Target, a STAS/SEC14 domain-containing protein from Sphingomonadaceae: MDACFDIAPDPPRRLMRVCLSGFFESEDVRAFAAQYRERLQDLGGAGHLTLVDIRTMKIQAQEIVAAFSGFMAAPDVRSRKLAFVCASTLARLQAQRLTDREEVRFFDDAASAEAWLTA

Starting antibody Fv: VH: QVQLVQSGAEVKKPGSSVKVSCKASGYTFTSYLISWVRQAPGQGLEYLGIIDLSGDVVNYNEKFKGRVTITADKSTSTAYMELSSLRSEDTAVYYCARDEVNMENQSFSMDVWGQGTMVTVSS VL: DVVMTQSPLSLPVTLGQPASISCRSSQSVQNSDGNNLLYWFQQRPGQSPRRLIYEASNRSSGVPDRFSGSGSGTDFTLKISRVEAEDVGVYYCMQSAHTQLTFGQGTKLEIK

The two are predicted to dock like this:
Amino acid sequence: MDACFDIAPDPPRRLMRVCLSGFFESEDVRAFAAQYRERLQDLGGAGHLTLVDIRTMKIQAQEIVAAFSGFMAAPDVRSRKLAFVCASTLARLQAQRLTDREEVRFFDDAASAEAWLTA
Amino acid sequence: QVQLVQSGAEVKKPGSSVKVSCKASGYTFTSYLISWVRQAPGQGLEYLGIIDLSGDVVNYNEKFKGRVTITADKSTSTAYMELSSLRSEDTAVYYCARDEVNMENQSFSMDVWGQGTMVTVSS
Amino acid sequence: DVVMTQSPLSLPVTLGQPASISCRSSQSVQNSDGNNLLYWFQQRPGQSPRRLIYEASNRSSGVPDRFSGSGSGTDFTLKISRVEAEDVGVYYCMQSAHTQLTFGQGTKLEIK
Repeated sequence: MDACFDIAPDPPRRLMRVCLSGFFESEDVRAFAAQYRERLQDLGGAGHLTLVDIRTMKIQAQEIVAAFSGFMAAPDVRSRKLAFVCASTLARLQAQRLTDREEVRFFDDAASAEAWLTA
Repeated sequence: QVQLVQSGAEVKKPGSSVKVSCKASGYTFTSYLISWVRQAPGQGLEYLGIIDLSGDVVNYNEKFKGRVTITADKSTSTAYMELSSLRSEDTAVYYCARDEVNMENQSFSMDVWGQGTMVTVSS
Repeated sequence: DVVMTQSPLSLPVTLGQPASISCRSSQSVQNSDGNNLLYWFQQRPGQSPRRLIYEASNRSSGVPDRFSGSGSGTDFTLKISRVEAEDVGVYYCMQSAHTQLTFGQGTKLEIK
């Protein structure tokens, strides 16, 4: 299953909605990172809210997890709050490896995630 | 060959804590997950949590929020489960189990179980 | 949490006869690829659980071929074509398709 990602900014709420699907390779992570940075300009830069839906994302190889972790740690993309939407135990375990920061939460559904982000 | 050996039975008073160990042998410890499951006398199986030993991350059963702590010592290939603020209803056999992950199918399940550790909580 | 409901809870069977155990989940246990993340475990008296079936229909190594699993989505069945004395015990279904693993209540198989 090839990598697929969608990045949808919501400027009134300073919210970035992200959906990740499939298996990523290094090139896919770089493409995602570049597009995320581009879309972040629509929100006025870092300090925004981010919702990442990984319900259809596969378990990634270690080097891909490290690449995502490195991107998420960059100050120019750091969200004020970050929510993951996970369907499974494996996905939740993987998402926890992506960051070790405050204001990150994990949810079973998008509605709960948005409620927390905008509270 | 592949083996999970748990610590011995414990008798505890309400309000105290218990820490059960699970020593793995016969495989690469950090390449698998370890689940913890309990079984009250005459009752069914209940999931407590799972540790990913490659990344040191844990997913807990929400029912036990704040009372269960799952850790591991990679140098001794040993996983631990600690249950605090014990109550009489925590009386159970506690199992560790190795989880085999199938990355292609995005699945996992408990393919090897420890022998179990009886924890009795009584005043 | 996803509720796993087994039936029957008690299953007396005559030696050599078939047995069938049902497991229903309150939500689909298929992942996004359509794999059924449903498992069957056997617990003989006084022993730890042992995995019999993984991913709904695959026998674990060393499990006799008289055991078979079937089903999809929310409805699953474990069948034993000819019950033997060693099959006495409690059978549990489990799902790993969601963020919390949950087991069925168990089905106690006994010889009449």

Binder residues carry the prefix HC (heavy chain) or LC (light chain), and unprefixed residues belong to the target. Numbering runs sequentially along each chain shown. All structures and binding outcomes here were computed, and none was measured.

The site comprised a helix spanning T89 to R97 and the loops beside it. HC V101 and HC F108 of CDR-H3 rested on L90, the latter also on T89. In CDR-H2, HC D52, HC V57 and HC N59 covered L93, while HC D52 and HC S54 made polar contacts with R97. CDR-L3 held T89 through backbone hydrogen bonds. On a neighbouring loop, HC M103 and HC Q106 lay against I59, and LC D33 formed a salt bridge with K58.

Each mutant was compared with the parent sequence, meaning the best design up to that point.

## Mutant 1

HC S107L with LC H98F gave a predicted loss. HC S107 had only grazed L90, and LC H98 had bonded to T89 through its backbone, which phenylalanine could in principle also do. The mutant could not be placed reliably on the target, and the old contacts offered no clear explanation.

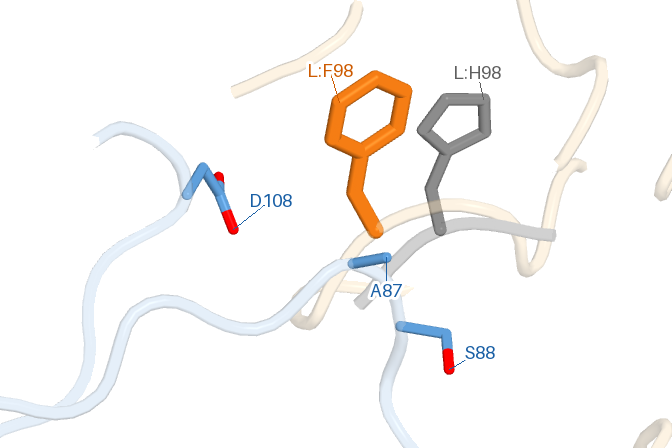
LC H98F near A87, S88 and D108, with the old side chain in gray, the new one in orange and target residues in blue. Here and below, any dashes link polar atoms that lie close in one sampled model; only those that persist from model to model count as bonds in the text.

## Mutant 2

HC G55Q/V57R/M103T was predicted to bind worse. HC V57 had sat against L93, Q96 and R97, with HC G55 at the edge of R97 and HC M103 on I59. No dependable structure emerged, but arginine may have been repelled by R97, or threonine may have covered I59 less well.

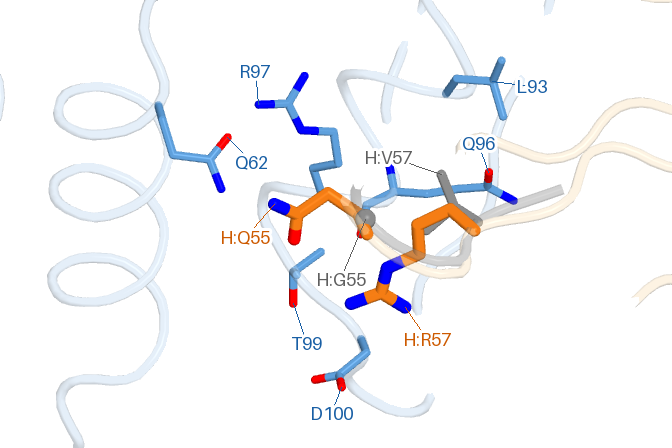
HC G55Q/V57R with Q62, L93, Q96 and R97.

## Mutant 3

The modelled interface deteriorated with HC Q106G and LC T99S. HC Q106 had lain along K58 and I59 and hydrogen-bonded to the I59 backbone. LC T99 had touched S88 and R92 and bonded to T89 and D108. The new arrangement was uncertain, though removing a whole side chain and threonine's methyl group plausibly cost packing.

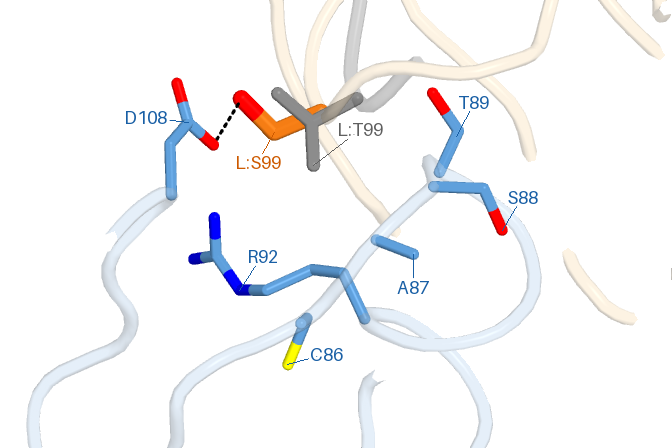
LC T99S among S88, T89, R92 and D108.

## Mutant 4

Pairing HC Q106M with LC T99K also brought a predicted loss. Methionine lacks the amide suited to bonding with the I59 backbone, and lysine may have been too long for threonine's niche between S88, R92 and D108. Without a trustworthy model of the complex, both ideas remained inferences.

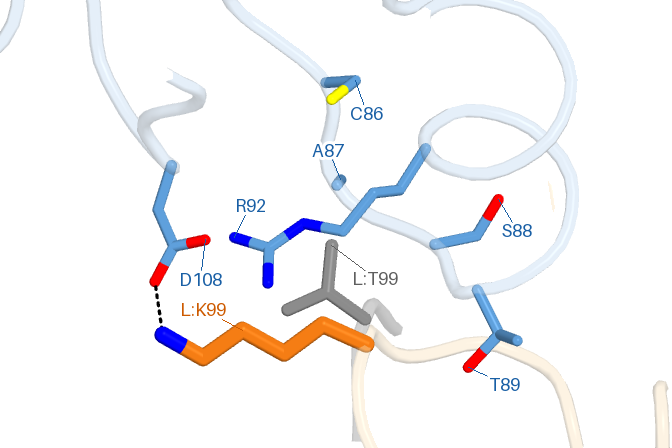
LC T99K beside S88, T89, R92 and D108.

## Mutant 5

HC D52I/S54Y was expected to bind worse than the parent sequence. Both old residues had engaged R97, HC D52 by a salt bridge and HC S54 by a hydrogen bond. The new geometry was unresolved, but trading an acid and a small hydroxyl for greasier groups may have left that arginine poorly partnered.

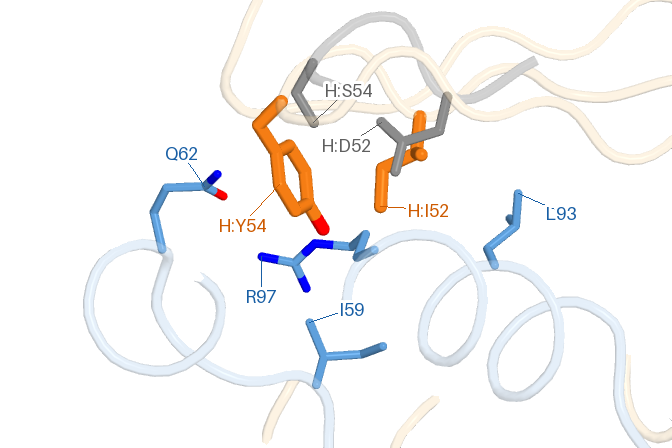
HC D52I/S54Y with I59, Q62, L93 and R97.

## Mutant 6

LC Q100L/L101S left predicted binding about level. LC position 100 skimmed T89 before and after, whereas LC S101 gave up the leucine's packing against T89. Packing also lapsed between HC N59 and T89, LC S32 and T56, and LC T99 and R92. These contacts appeared dispensable, but with no gain the swaps were not kept.

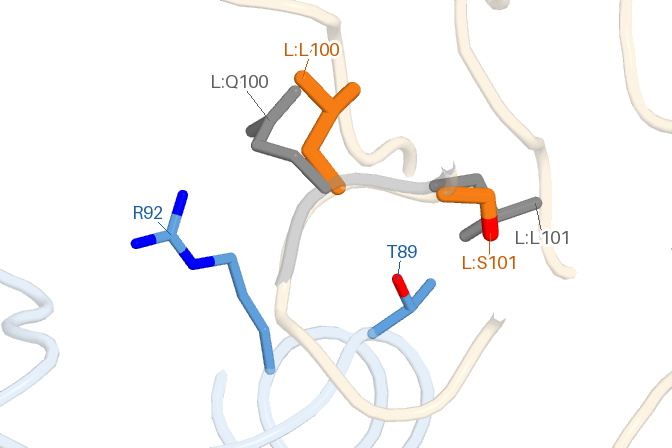
LC Q100L/L101S next to T89 and R92.

## Mutant 7

HC D52L with LC D33Q/T99N produced a predicted loss. The swaps removed the acids that had paired with R97 and K58 and replaced the threonine bonded to D108. Weaker charge complementarity was a likely contributor, although the mutant's placement was unclear and no single swap could be blamed.

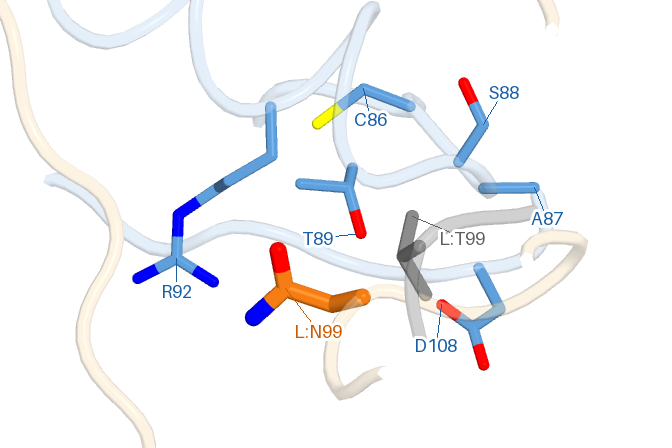
LC T99N among S88, T89, R92 and D108.

## Mutant 8

With HC L33K/I50L, the modelled interface deteriorated. HC L33 had lightly touched L90 and L93, and HC I50 had done the same with T89 and L93. The new contacts could not be established, but a charged lysine would probably be costly to bury beside the target's leucines.

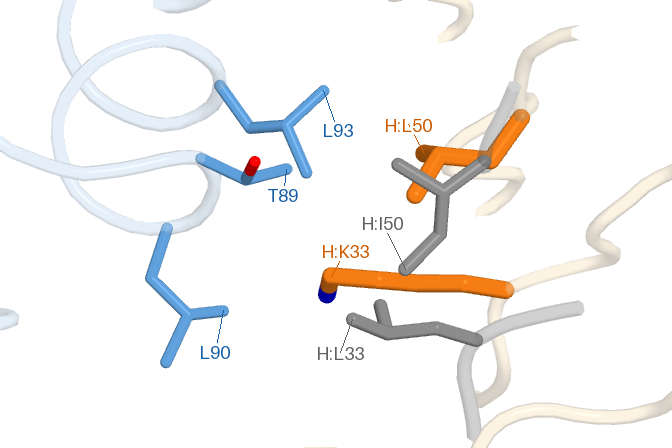
HC L33K/I50L facing T89, L90 and L93.

## Mutant 9

HC S107D with LC S32R was predicted to bind far worse. The HC serine had bordered L90, and the LC serine had rested on T56. No reliable complex was obtained. Aspartate may have been ill suited to hydrophobic L90, and arginine to a loop already carrying the positive R55 and K58.

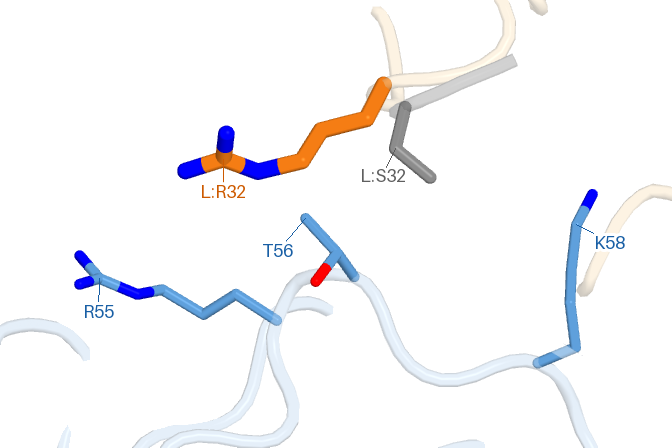
LC S32R near R55, T56 and K58.

## Mutant 10

HC L33I/V57M caused a large predicted loss. HC L33 had sat just within reach of L90 and L93, and HC V57 against L93, Q96 and R97. Both swaps preserved hydrophobicity, which suggested a problem of shape. With the mutant's position uncertain, the contacts did not explain the size of the loss.

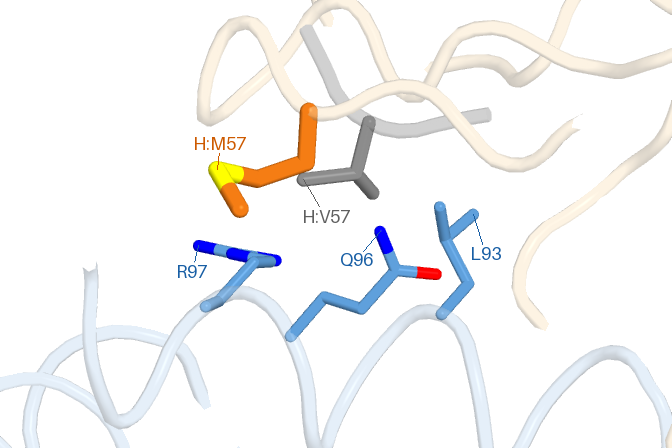
HC V57M with L93, Q96 and R97.

## Mutant 11

HC Q106E with LC H98R gave a predicted gain. HC E106 kept glutamine's packing against K58 and I59 and its hydrogen bond to the I59 backbone, and added a salt bridge to K58. LC R98 made the same backbone bonds to T89 as histidine had. Elsewhere, HC N59 slipped off T89 and L93, and HC V101 off L90.

Adding a charge without changing side-chain length was the most visible explanation, though the swaps were not tested separately. Both entered the parent sequence.

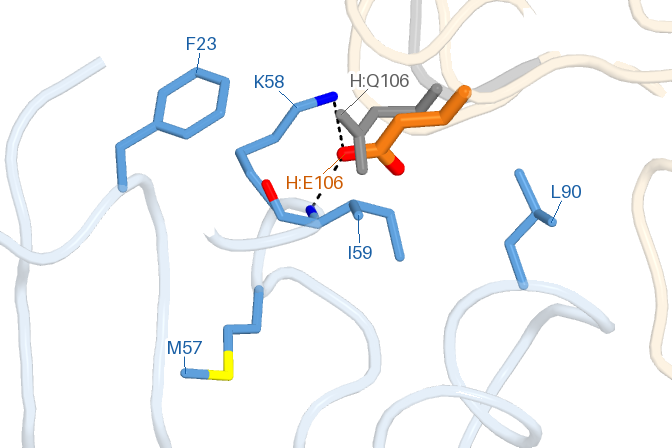
HC Q106E beside M57, K58, I59 and L90.

## Mutant 12

The modelled interface improved with HC S54E/V57T and LC S32Q. HC T57, similar in shape to valine but bearing a hydroxyl, stayed against Q96 and exchanged packing on L93 and R97 for a hydrogen bond to the L93 backbone. LC S32 had only brushed K58 in this parent sequence, while the longer LC Q32 lay against T56 and bonded to the M57 backbone. HC position 54 moved from a marginal contact with R97 to one with Q62.

The new bonds to the target's backbone plausibly drove the gain. All three swaps were carried forward.

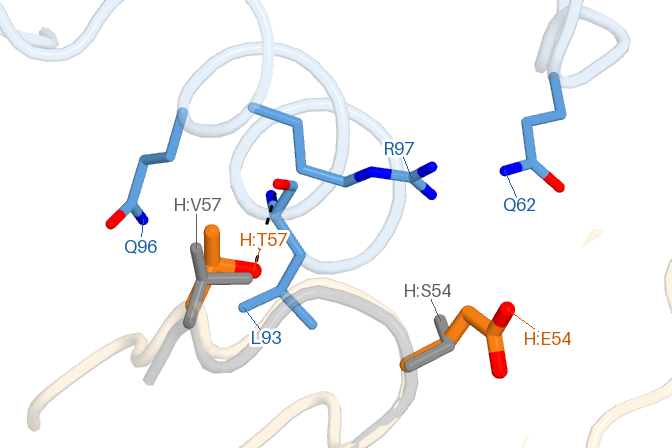
HC S54E/V57T with Q62, L93, Q96 and R97.

## Mutant 13

A large predicted loss followed HC G55Y/V101N/M103I. HC G55 and HC V101 had made glancing contact with R97 and L90 respectively, and HC M103 had leaned on I59. The model settled on no convincing arrangement. Tyrosine may have strained a turn that needed glycine, or asparagine may have been too polar beside L90.

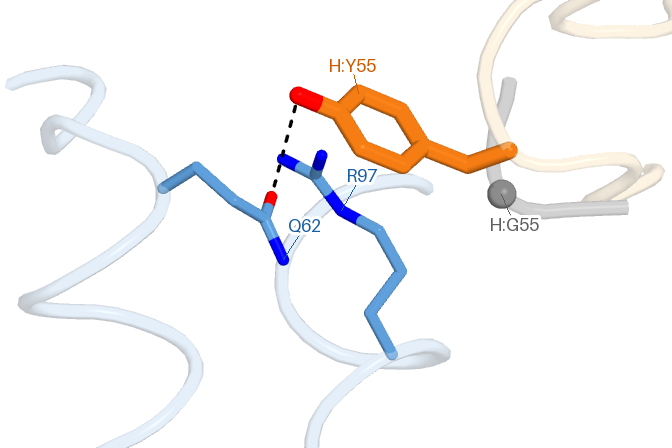
HC G55Y near Q62 and R97.

## Mutant 14

HC M103G with LC D33L/R98Y was predicted to bind much worse. The swaps removed the methionine covering I59 and an acid paired with K58, and put an aromatic ring where the binder's backbone held T89. Any of these could have mattered, and the modelled complex was too uncertain to distinguish them.

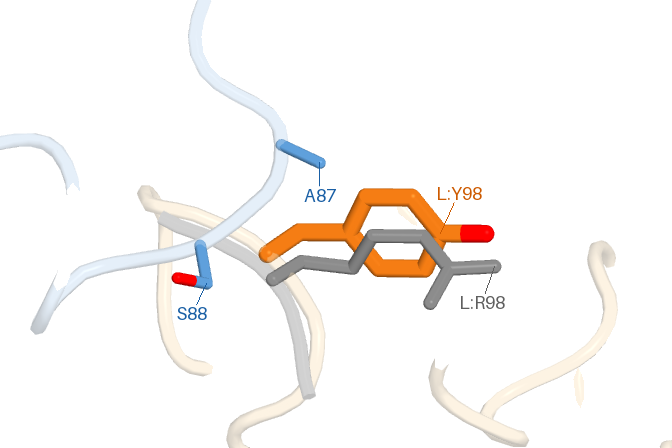
LC R98Y next to A87 and S88.

## Mutant 15

The modelled interface deteriorated sharply with HC E106D and LC D33Y. HC D106 retained the packing and salt bridge with K58 but lost both the packing and the hydrogen bond with I59. LC Y33 replaced a salt bridge to K58 with packing against M1 and K58 and a bond to the T56 backbone. HC E104 gained a backbone hydrogen bond to K58.

The new contacts apparently could not compensate for aspartate's shorter reach, the missing LC charge, or both.

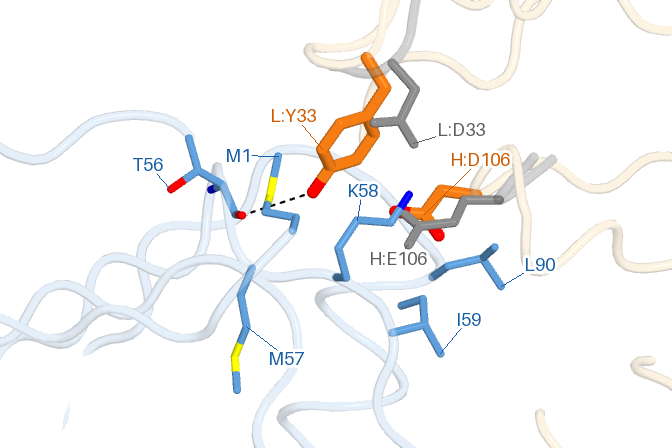
HC E106D and LC D33Y with M1, T56, K58 and I59.

## Mutant 16

HC M103I/F108I with LC Q32S led to a large predicted loss. The isoleucines kept their predecessors' partners, I59 for HC I103 and T89 and L90 for HC I108. LC S32, however, lost the M57 backbone bond and scarcely reached T56 and K58. HC E106 also lost its packing on K58 and I59 and its I59 hydrogen bond, although HC V101 regained L90. A looser hold on the T56 to I59 loop seemed the likeliest cause.

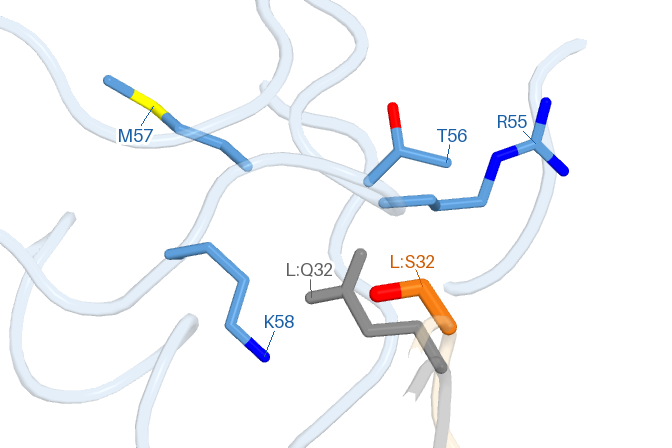
LC Q32S beside R55, T56, M57 and K58.

## Mutant 17

HC L33F with LC L101V was predicted to bind better. Where leucine had hardly reached L90 and L93, HC F33 packed against both. LC V101 had no stable target contact, giving up only a faint touch on T89. New packing appeared between HC N59 and T89, HC V101 and L90, and LC T99 and D108. Meanwhile, HC D52 came off L93, and HC E106 lost its K58 packing and I59 hydrogen bond.

The larger ring probably filled space over the helix's hydrophobic face, though its effect was not isolated. Both swaps were kept.

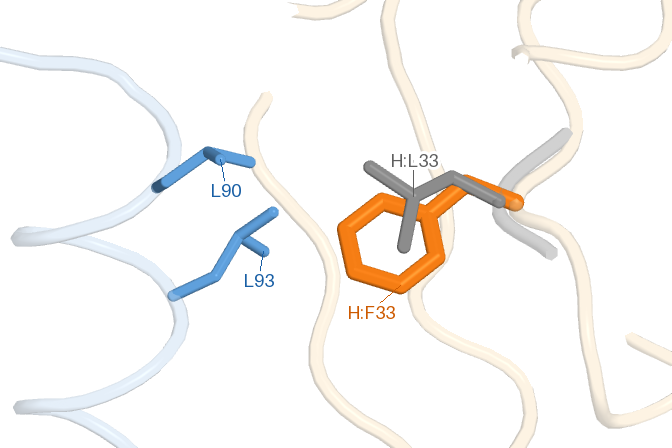
HC L33F facing L90 and L93.

## Final design

Mutant 17 was the best design overall: VH: QVQLVQSGAEVKKPGSSVKVSCKASGYTFTSYFISWVRQAPGQGLEYLGIIDLEGDTVNYNEKFKGRVTITADKSTSTAYMELSSLRSEDTAVYYCARDEVNMENESFSMDVWGQGTMVTVSS VL: DVVMTQSPLSLPVTLGQPASISCRSSQSVQNQDGNNLLYWFQQRPGQSPRRLIYEASNRSSGVPDRFSGSGSGTDFTLKISRVEAEDVGVYYCMQSARTQVTFGQGTKLEIK

It carried HC L33F/S54E/V57T/Q106E and LC S32Q/H98R/L101V and was predicted to bind far better than the start, with moderate confidence in the modelled interface. In that structure, R92 formed a salt bridge with the framework residue HC E62 and a hydrogen bond with HC N59. HC E106 lay against I59 and bonded to S88, leaving the K58 salt bridge to LC D33. HC D52 and HC M103 were no longer among the steady contacts.

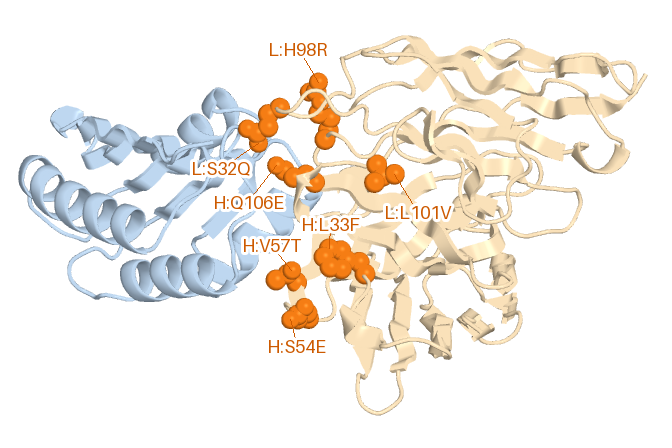
The whole final complex, with the target in pale blue, the binder in pale orange and side chains that differ from the start as orange spheres.

## What the predictions favored

On the helix, the predictions favored large hydrophobic side chains over T89, L90 and L93, supplied by HC F33 and HC F108 with help from HC V101. Compact hydroxyl-bearing residues suited the edges: HC T57 at the L93 backbone, and LC T99 between S88, R92 and D108. CDR-L3 backbone bonds anchored T89, whereas LC positions 100 and 101 appeared tolerant of change.

On the T56 to I59 loop, they favored an acid facing K58, as in LC D33, and polar side chains with enough reach, as in HC E106 and LC Q32.

The features to avoid were inferred from combined swaps, so each remained tentative. Predicted losses accompanied removing the acids at LC 33 or HC 52, shortening HC 106, replacing LC T99 or HC G55, lengthening HC 57, and putting phenylalanine or tyrosine at LC 98. They also accompanied new charges at HC 33 or HC 107, beside L90, and arginines facing K58 or R97.